Substitutions in an antibody against a putative pterin-4-alpha-carbinolamine dehydratase

The target, a putative pterin-4-alpha-carbinolamine dehydratase, has the sequence: MIHKLTSEERSTQIGQLNGWQAARGRDAIQRQYQFADFNEAFGFMTRVAIKAQEMDHHPEWFNVYNKVEITLSTHEADGVTERDIKLARFIDEVAKSIQGA

The starting antibody Fv, numbered sequentially along each chain, is: VH: DVQLQESGPSLVKPSQTLSLTCSVTGDSIKRGLWSWIRKFPGNRLEYMGFVFYQGMTFYNPSLKSRISITRDTSKNQYYLDLNSVTTEDTATYYCANIIYGYWGQGTLVTVSA VL: DIVLTQSPATLSVTPGNSVSLSCRASQSISNALHWYQQKSHESPRLLIKYASELVSGIPSRFSGSGSGTDFTLSINSVETEDFGMYFCQQFFLLPFTFGGGTKLEIK

The two are predicted to dock like this:
């Protein structure tokens, strides 16, 4: 059974994430990334997609050229769960490996 | 399980268009990353391109705009068209989904006069 | 484009012995590398994802290591069914590329 984070738990987890924010009007977290070009952005998305498939947990996302916007929420829990937080941490690691320190 | 199967001609004449079909079962091609990859004599692999979520495509610049990848979601098939082929395009062609790590069986296409 | 160099080109081994196959990238690709096996008359099979993650259903005698530019596929106690071609593939940035392969054959 997937557990939805309480408001306190979510606030704590978001505070520990670098650059993720609560989405307006939803129990979800969101972040935007910008890369040098499409090739780099798509490499980022591919690495995220492979991990998402492994976790059986997929982002809502939007890509235009070098920009990627990612929203995470757990549909079956109707809100943010620790699966969303785990994926968010992975996504940040991927972005850091591309964009540097 | 997801399965991919290539089909099309095994022999194509120079200057013609090579056209292949990938039939997918076990998952919908509306989502995910659906690729064409070829293996030349001598075992060199080349990533040719893909069709992705919502119909977005990428083509390897090495193919100099000779390539087109399209899909028909109602048939759960996607396609490769490679224009103006030469004998250097002789290869085994695979459809693949690198997110799952699944490949078709491959089809040898010989380009010869 | 990112070049992946695999070595050796051919590796002869007696079943029961262990081997290591090398893949070197022309620039850092973090851990964005897959290893594939392709036996004669078969399609490629994904063995290792993300440089070191064993794919479900693949025998535990296969393992992967490395990050950045140097990657290794190890096979402990090679079995006769393991002979064939092995390829690395990077997915760090487009266009995605493959190594030239290592042929594993019976000694």
């Amino acid at each position: 059974m997937i557990h939805k984070l309480t408001s306190e738990e979510r606030s704590t987890q978001i505070g520990q994430l670098n650059g993720w924010q609560a989405a307006r009007g939803r129990d979800a977290i969101q972040r935007q990334y910008q890369f040098a070009d499409f090739n780099e952005a798509f490499g980022f998305m591919t690495r995220v997609a492979i991990k998402a498939q492994e976790m059986d947990h997929h982002p809502e996302w939007f890509n235009v050229y070098n920009k990627v916007e990612i929203t995470l929420s757990t549909h079956e829990a109707d809100g943010v769960t620790e699966r969303d937080i785990k994926l968010a941490r992975f996504i940040d690691e991927v972005a850091k490996s591309i964009q540097g320190a | 399980d997801v399965q991919l199967q290539e089909s099309g001609p095994s022999l194509v004449k120079p200057s013609q268009t090579l056209s292949l079909t990938c039939s997918v079962t076990g998952d919908s091609i509306k989502r995910g990353l659906w690729s064409w990859i070829r293996k030349f004599p001598g075992n060199r692999l080349e990533y040719m391109g893909f069709v992705f979520y919502q119909g977005m495509t990428f083509y390897n610049p090495s193919l100099k705009s000779r390539i087109s990848i399209t899909r028909d979601t109602s048939k759960n098939q996607y396609y490769l068209d490679l224009n103006s082929v030469t004998t250097e395009d002789t290869a085994t062609y695979y459809c693949a989904n690198i997110i799952y790590g699944y490949w078709g069986q491959g089809t040898l296409v010989t380009v010869s006069a | 484009d990112i070049v992946l160099t695999q070595s050796p080109a051919t590796l002869s081994v007696t079943p029961g012995n262990s081997v290591s196959l090398s893949c070197r990238a022309s620039q850092s690709i973090s851990n964005a590398l897959h290893w594939y096996q392709q036996k004669s008359h078969e399609s490629p099979r994904l063995l290792i994802k993300y440089a070191s993650e064993l794919v479900s259903g693949i025998p535990s005698r296969f393992s992967g290591s490395g990050s950045g530019t140097d990657f290794t596929l190890s096979i402990n106690s090679v079995e006769t069914e393991d002979f064939g071609m092995y390829f690395c593939q990077q997915f760090f940035l487009l266009p995605f590329t493959f190594g030239g392969g290592t042929k594993l054959e019976i000694k």

Every structure and every effect on binding described here is predicted by computation, not measured.

The first variant, light-chain A32R, is strongly disfavored by the calculation. In the parent, Ala32 rests against target Arg47, whereas the variant cannot be placed on the target with confidence. A long, positively charged side chain probably both crowds and repels the arginine that a methyl group accommodates.

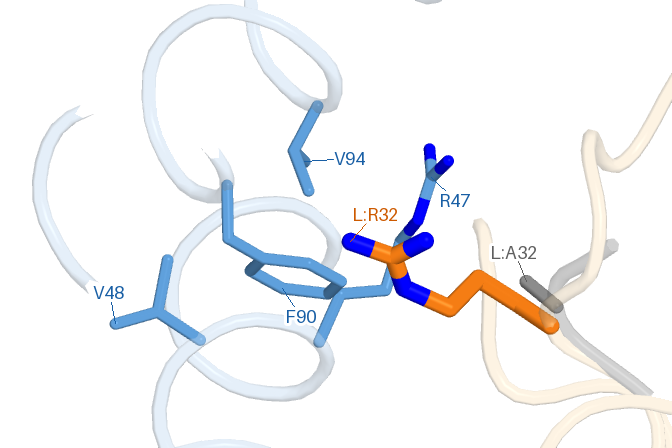
Light-chain A32R, laid onto the parent's pose near target Arg47 and Phe90, with the old side chain gray, the new one orange and target residues blue. In every panel, a dashed line is a polar contact in that particular model; only those that persist from model to model count as bonds in the text.

With heavy-chain I99V and light-chain F96W together, predicted affinity falls. Ile99 lies against Ala49, Ile50 and Gln53 of a target helix; the shorter valine trades Ala49 for Glu54. Trp96 keeps the phenylalanine's contact with target Thr46 and adds Ile50. The antibody shifts, gaining some contacts but losing those of heavy-chain Leu33 and Met56 with target Phe42 and Phe38. Shrinking one side chain while enlarging another may upset the fit, though their effects cannot be separated.

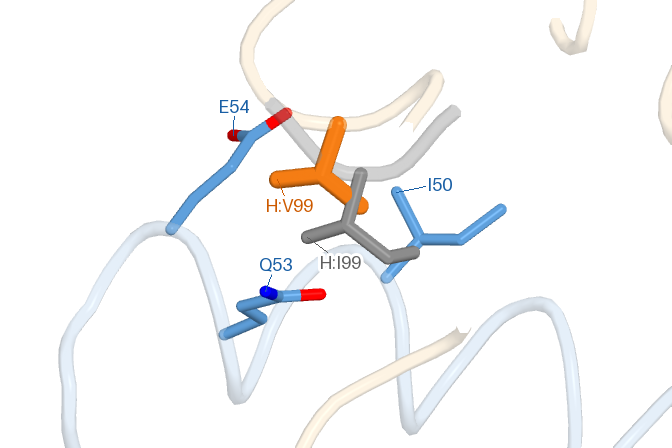
Heavy-chain I99V beside target Ile50, Gln53 and Glu54, with the parent laid onto the variant's pose.

Light-chain F92L is computed to be highly unfavorable. The parent's Phe92, in CDR-L3, lies against target Arg47 and Ile98, and with leucine no reliable binding arrangement emerges. Hydrophobicity alone seems insufficient here, perhaps because a flat ring covers both neighbors better than a branched side chain does.

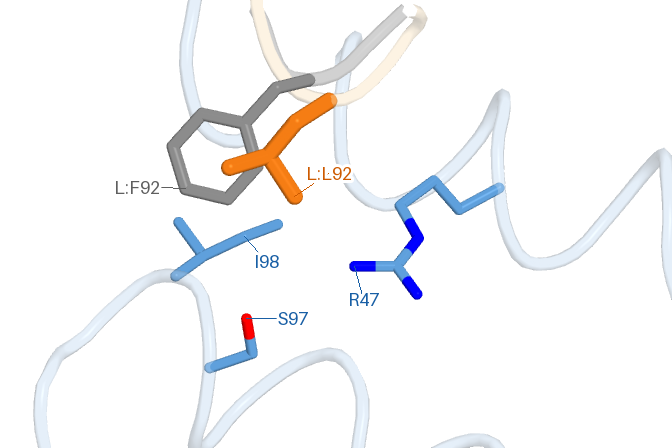
Light-chain F92L with target Arg47, Ser97 and Ile98.

Pairing light-chain F92Y with L93G is predicted to be very harmful. The modelled complex again becomes uncertain. Tyrosine keeps the ring at 92 but adds a hydroxyl, while glycine removes a leucine that only grazes target Asn39, Glu40 and Gly43. A poorly accommodated hydroxyl or a more flexible loop could be responsible.

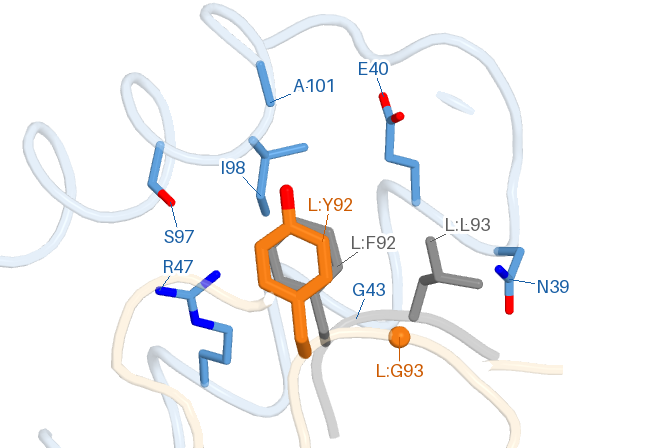
Light-chain F92Y and L93G with target Asn39, Glu40, Gly43, Arg47 and Ile98.

Predicted affinity falls steeply when light-chain F91W accompanies F92L. The parent's Phe91 sits against target Thr46, Arg47 and Ile50, but the variant has no dependable pose to compare. Since F92L is very harmful alone, this shows only that tryptophan at 91 does not rescue it.

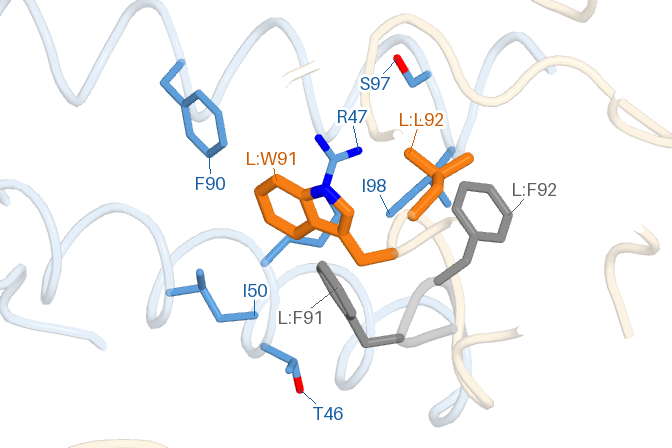
Light-chain F91W and F92L with target Thr46, Arg47, Ile50 and Ile98.

Light-chain Y50A with L94Y is heavily disfavored by the calculation. In the parent, Tyr50 covers target Arg47, Ile50 and Phe90 and hydrogen-bonds to the Arg47 backbone. Leu94 fits against target Phe38, Asn39 and Phe42, with its own backbone hydrogen-bonded to Asn39. The variant's placement is uncertain, and either stripping a ring from the first site or forcing one into the second might explain that.

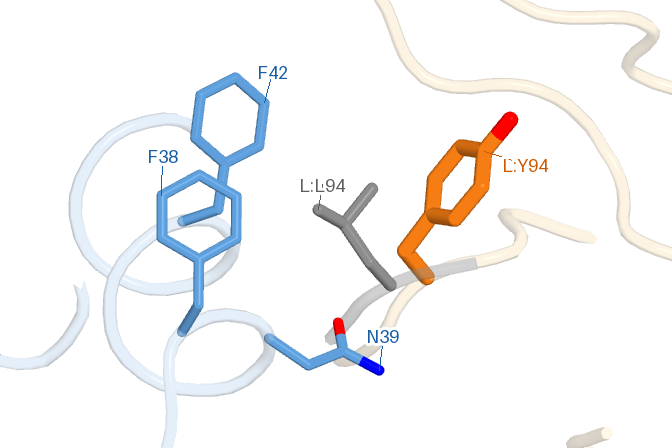
Light-chain L94Y with target Phe38, Asn39 and Phe42.

The combination of heavy-chain F58W and light-chain L94V is predicted to be harmless, but no real gain. Trp58 makes firmer contact with target Phe38 than phenylalanine does, and light-chain Leu93 settles against target Asn39 and Glu40. Val94 retains all of leucine's partners, including the hydrogen bonds to Asn39, which use the backbone and so need not depend on leucine itself. The parent is kept.

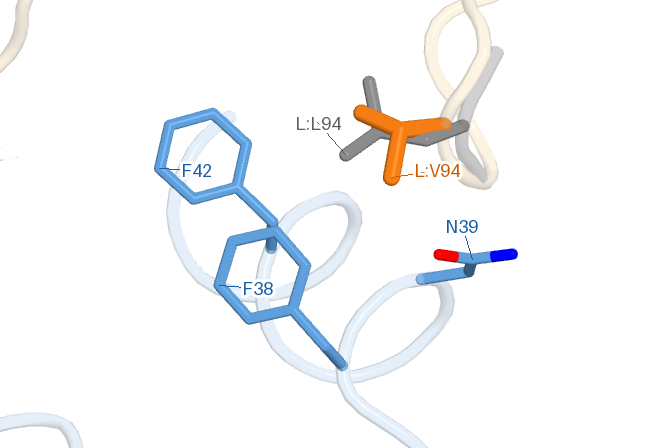
Light-chain L94V with target Phe38, Asn39 and Phe42.

With light-chain Y50F and V55I, predicted affinity rises. Phe50 gives up the hydrogen bond to the backbone of target Arg47 but stays against Arg47, Ile50 and Phe90, suggesting that the ring matters more than the hydroxyl on this largely nonpolar patch. Position 55 has no consistent target contact as valine or isoleucine, although an indirect contribution is possible. Both substitutions pass into the new parent.

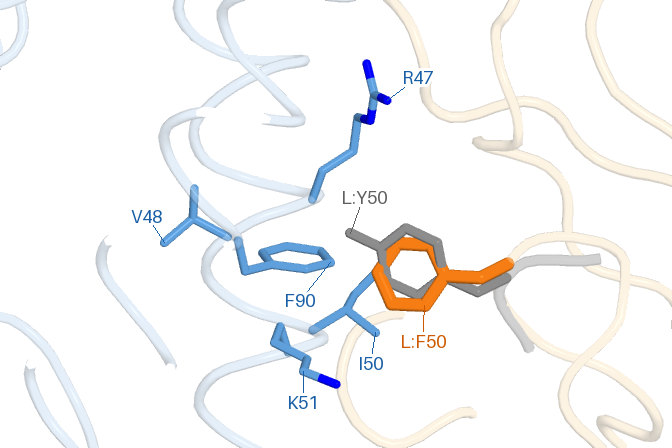
Light-chain Y50F with target Arg47, Ile50, Lys51 and Phe90.

Heavy-chain I99T together with light-chain S30L is computed to be markedly unfavorable. Thr99 keeps target Ala49, Ile50 and Gln53 as neighbors but offers them less nonpolar surface. Leu30 exchanges serine's hydrogen bond to target Arg47 for contact with Ser97. The heavy chain gains a few contacts, yet light-chain Phe92 leaves target Arg47 and Ile98, and Leu94 loses its bond to the Asn39 backbone. This loosening of CDR-L3 plausibly matters, whichever substitution causes it.

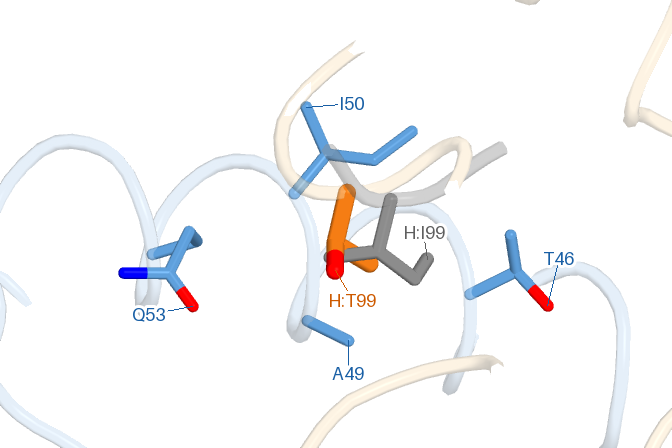
Heavy-chain I99T with target Thr46, Ala49, Ile50 and Gln53.

The calculation strongly disfavors heavy-chain Y100F combined with light-chain A51T. Either ring at 100 lies against target Gln53, and neither residue at 51 steadily touches the target. Heavy-chain Ile99 loses target Gln53, while light-chain Phe50 gains target Lys51. These small differences do not explain so large a loss.

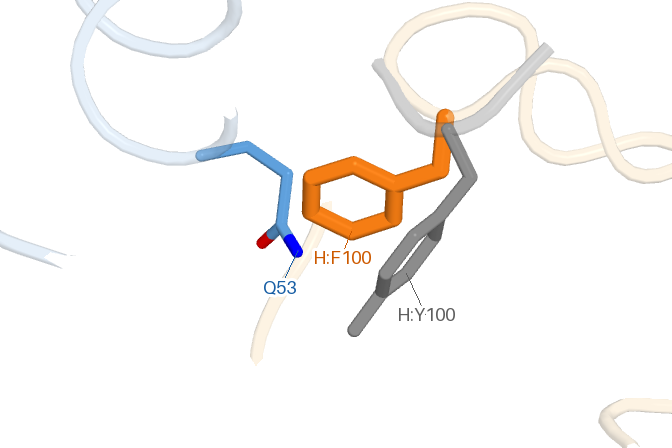
Heavy-chain Y100F with target Gln53.

Heavy-chain M56Q leaves predicted affinity about the same. Met56, in CDR-H2, leans on target Phe38, whereas the more polar glutamine finds no lasting partner. The methionine contact apparently contributes little, and the substitution is not adopted.

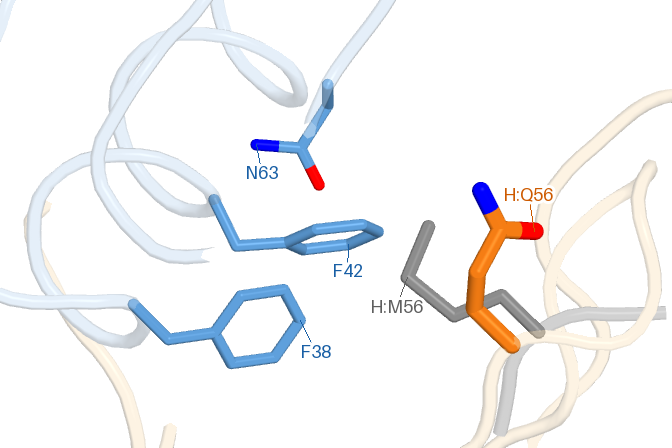
Heavy-chain M56Q with target Phe38, Phe42 and Asn63.

For light-chain S30R, predicted affinity drops sharply. The serine's hydrogen bond to target Arg47 is replaced by contact with target Ser97 and a bond to its backbone. Light-chain Leu93 gains contact with target Asn39, but Leu94 loses its bond to that residue's backbone, as it does in the variant containing S30L. A large residue at 30 may displace CDR-L3, and arginine also brings like charge near Arg47.

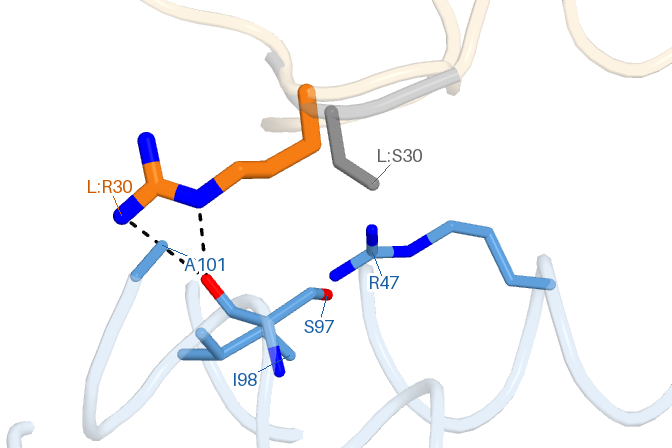
Light-chain S30R with target Arg47, Ser97, Ile98 and Ala101.

Light-chain F91Y is favored by the calculation. Tyrosine keeps the same contacts with target Thr46, Arg47 and Ile50, and light-chain Phe50 now also reaches target Lys51. No hydrogen bond from the new hydroxyl to the target appears, so the gain may come from a subtle adjustment of packing. This variant becomes the parent.

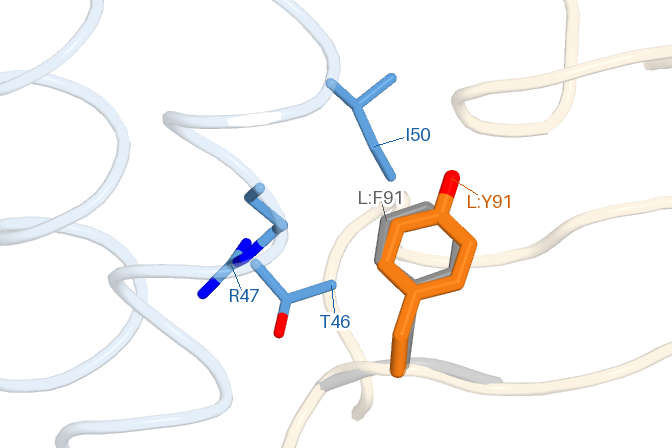
Light-chain F91Y with target Thr46, Arg47 and Ile50.

Made in this parent, heavy-chain M56Q is computed to be neutral. Met56 here touches target Phe38 and Phe42, and glutamine gives up both for a hydrogen bond to Asn63 on a target strand. The polar gain seems roughly to offset the nonpolar loss, and the parent stays unchanged.

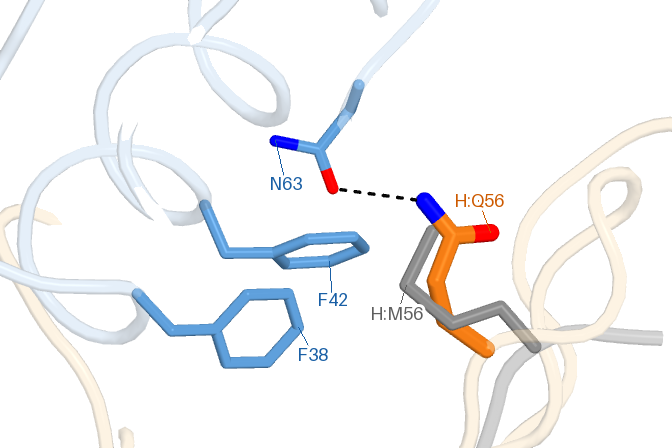
Heavy-chain M56Q in the Tyr91-containing antibody, with target Phe38, Phe42 and Asn63.

Heavy-chain F52K is predicted to be severely harmful. Phe52 nestles against target Phe42 and Met45, but the variant adopts a different pose, with lysine hydrogen-bonded to the backbone of target Gly15. A charged side chain is probably too costly to bury against the original hydrophobic patch.

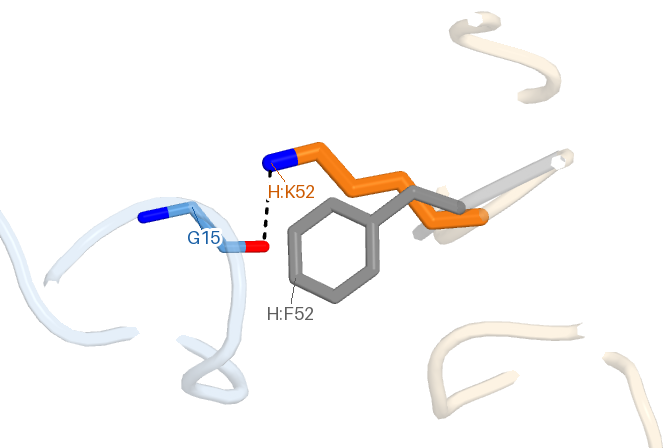
Heavy-chain F52K with target Gly15, the parent being laid onto the variant's pose.

Heavy-chain M56Q joined by T57I is computed to be favorable. Gln56 now both preserves methionine's contacts with target Phe38 and Phe42 and hydrogen-bonds to Asn63. Ile57 merely brushes target Phe38, where threonine has no regular contact. Nearby, heavy-chain Phe50 gains target Phe38, Phe52 gains target Trp61, and Tyr53 forms a hydrogen bond to Trp61. Because M56Q alone is neutral in the same parent, T57I appears to make the difference, alone or in cooperation with it, perhaps by seating CDR-H2 more closely. Both are carried forward.

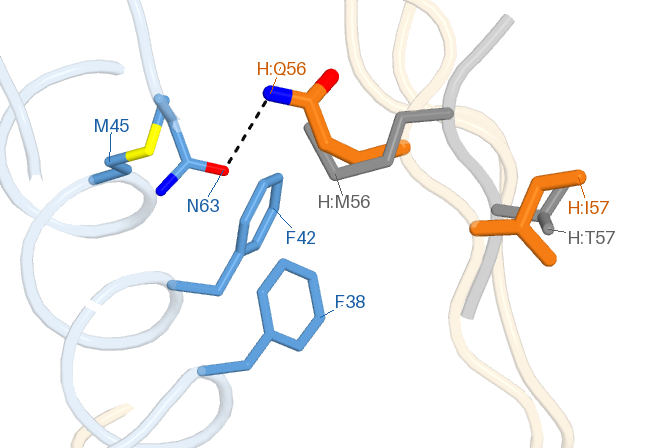
Heavy-chain M56Q and T57I with target Phe38, Phe42, Met45 and Asn63.

Predicted affinity hardly moves with heavy-chain F52Y. Tyrosine stays against target Phe42 but exchanges packing with Met45 and Trp61 for a hydrogen bond to Trp61, while heavy-chain Tyr53 loses its own bond to that residue. One hydrogen bond seems simply to replace another, and Phe52 is retained.

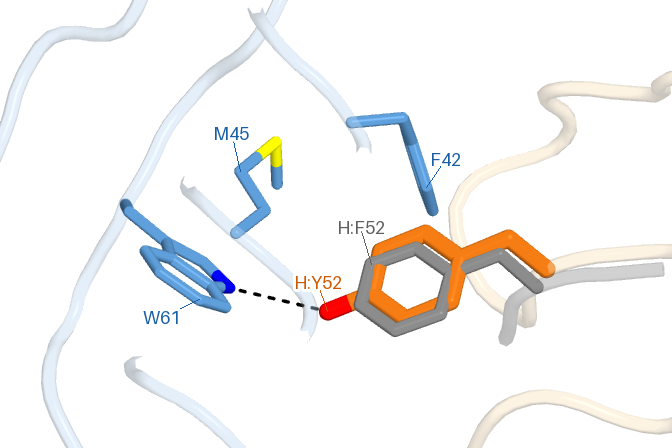
Heavy-chain F52Y with target Phe42, Met45 and Trp61.

Light-chain F92G with F96W is predicted to do substantial harm. Glycine abandons target Arg47 and Ile98 and only skims Asn39 and Gly43, while Trp96 adds target Phe42 to its Thr46 contact. Heavy-chain Phe50 and Phe58 lose target Phe38, and light-chain Leu94 loses its bond to the Asn39 backbone. Removing the ring at 92 is a likely cause, given F92L, but Trp96 appears only in disfavored variants and may share the responsibility.

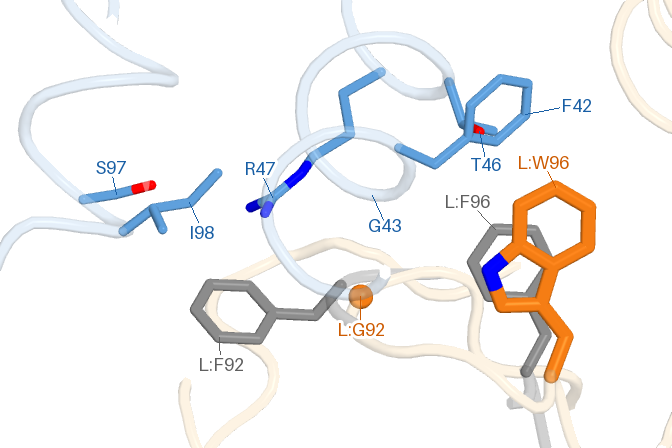
Light-chain F92G and F96W with target Phe42, Gly43, Thr46, Arg47 and Ile98.

The best design overall carries heavy-chain M56Q and T57I and light-chain Y50F, V55I and F91Y. Its interface is modelled with confidence, and its predicted affinity is far above that of the starting antibody.

Its sequence is: VH: DVQLQESGPSLVKPSQTLSLTCSVTGDSIKRGLWSWIRKFPGNRLEYMGFVFYQGQIFYNPSLKSRISITRDTSKNQYYLDLNSVTTEDTATYYCANIIYGYWGQGTLVTVSA VL: DIVLTQSPATLSVTPGNSVSLSCRASQSISNALHWYQQKSHESPRLLIKFASELISGIPSRFSGSGSGTDFTLSINSVETEDFGMYFCQQYFLLPFTFGGGTKLEIK

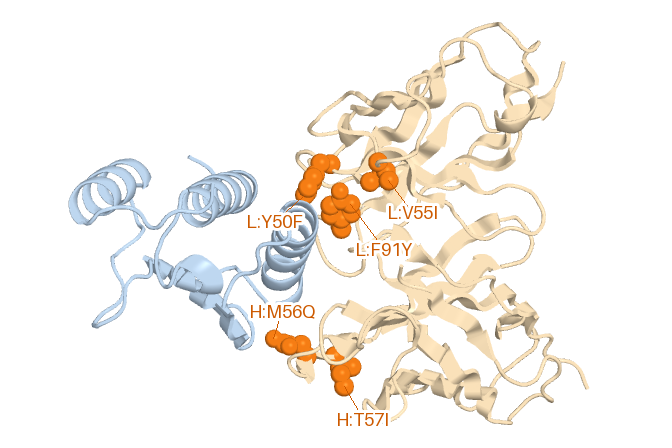
The whole final complex, with the target pale blue, the antibody pale orange and side chains that differ from the start as orange spheres.

Against this target, the predictions favor aromatic and aliphatic side chains spread over a mostly helical surface. Around target Arg47 and Ile50, they favor phenylalanine at light-chain 92, tyrosine at 91 and a ring at 50, where phenylalanine is favored in company with Ile55. Light-chain 30 and 32 are best left small. Leucine at light-chain 94, or valine alongside heavy-chain Trp58, fits target Phe38 and Phe42 while preserving the backbone hydrogen bonds to Asn39.

In the heavy chain, the calculation favors phenylalanine or tyrosine at 52 against target Phe42 and Trp61, and Gln56 paired with Ile57 to reach target Asn63 without giving up packing. Ile99 and Tyr100 are worth keeping near target Gln53, as is light-chain Phe96 against target Thr46, though these are changed only in pairs. The predictions argue against arginine near target Arg47, charge on the Phe42 patch, loss of the ring at light-chain 92, and changes that loosen CDR-L3 from target Asn39.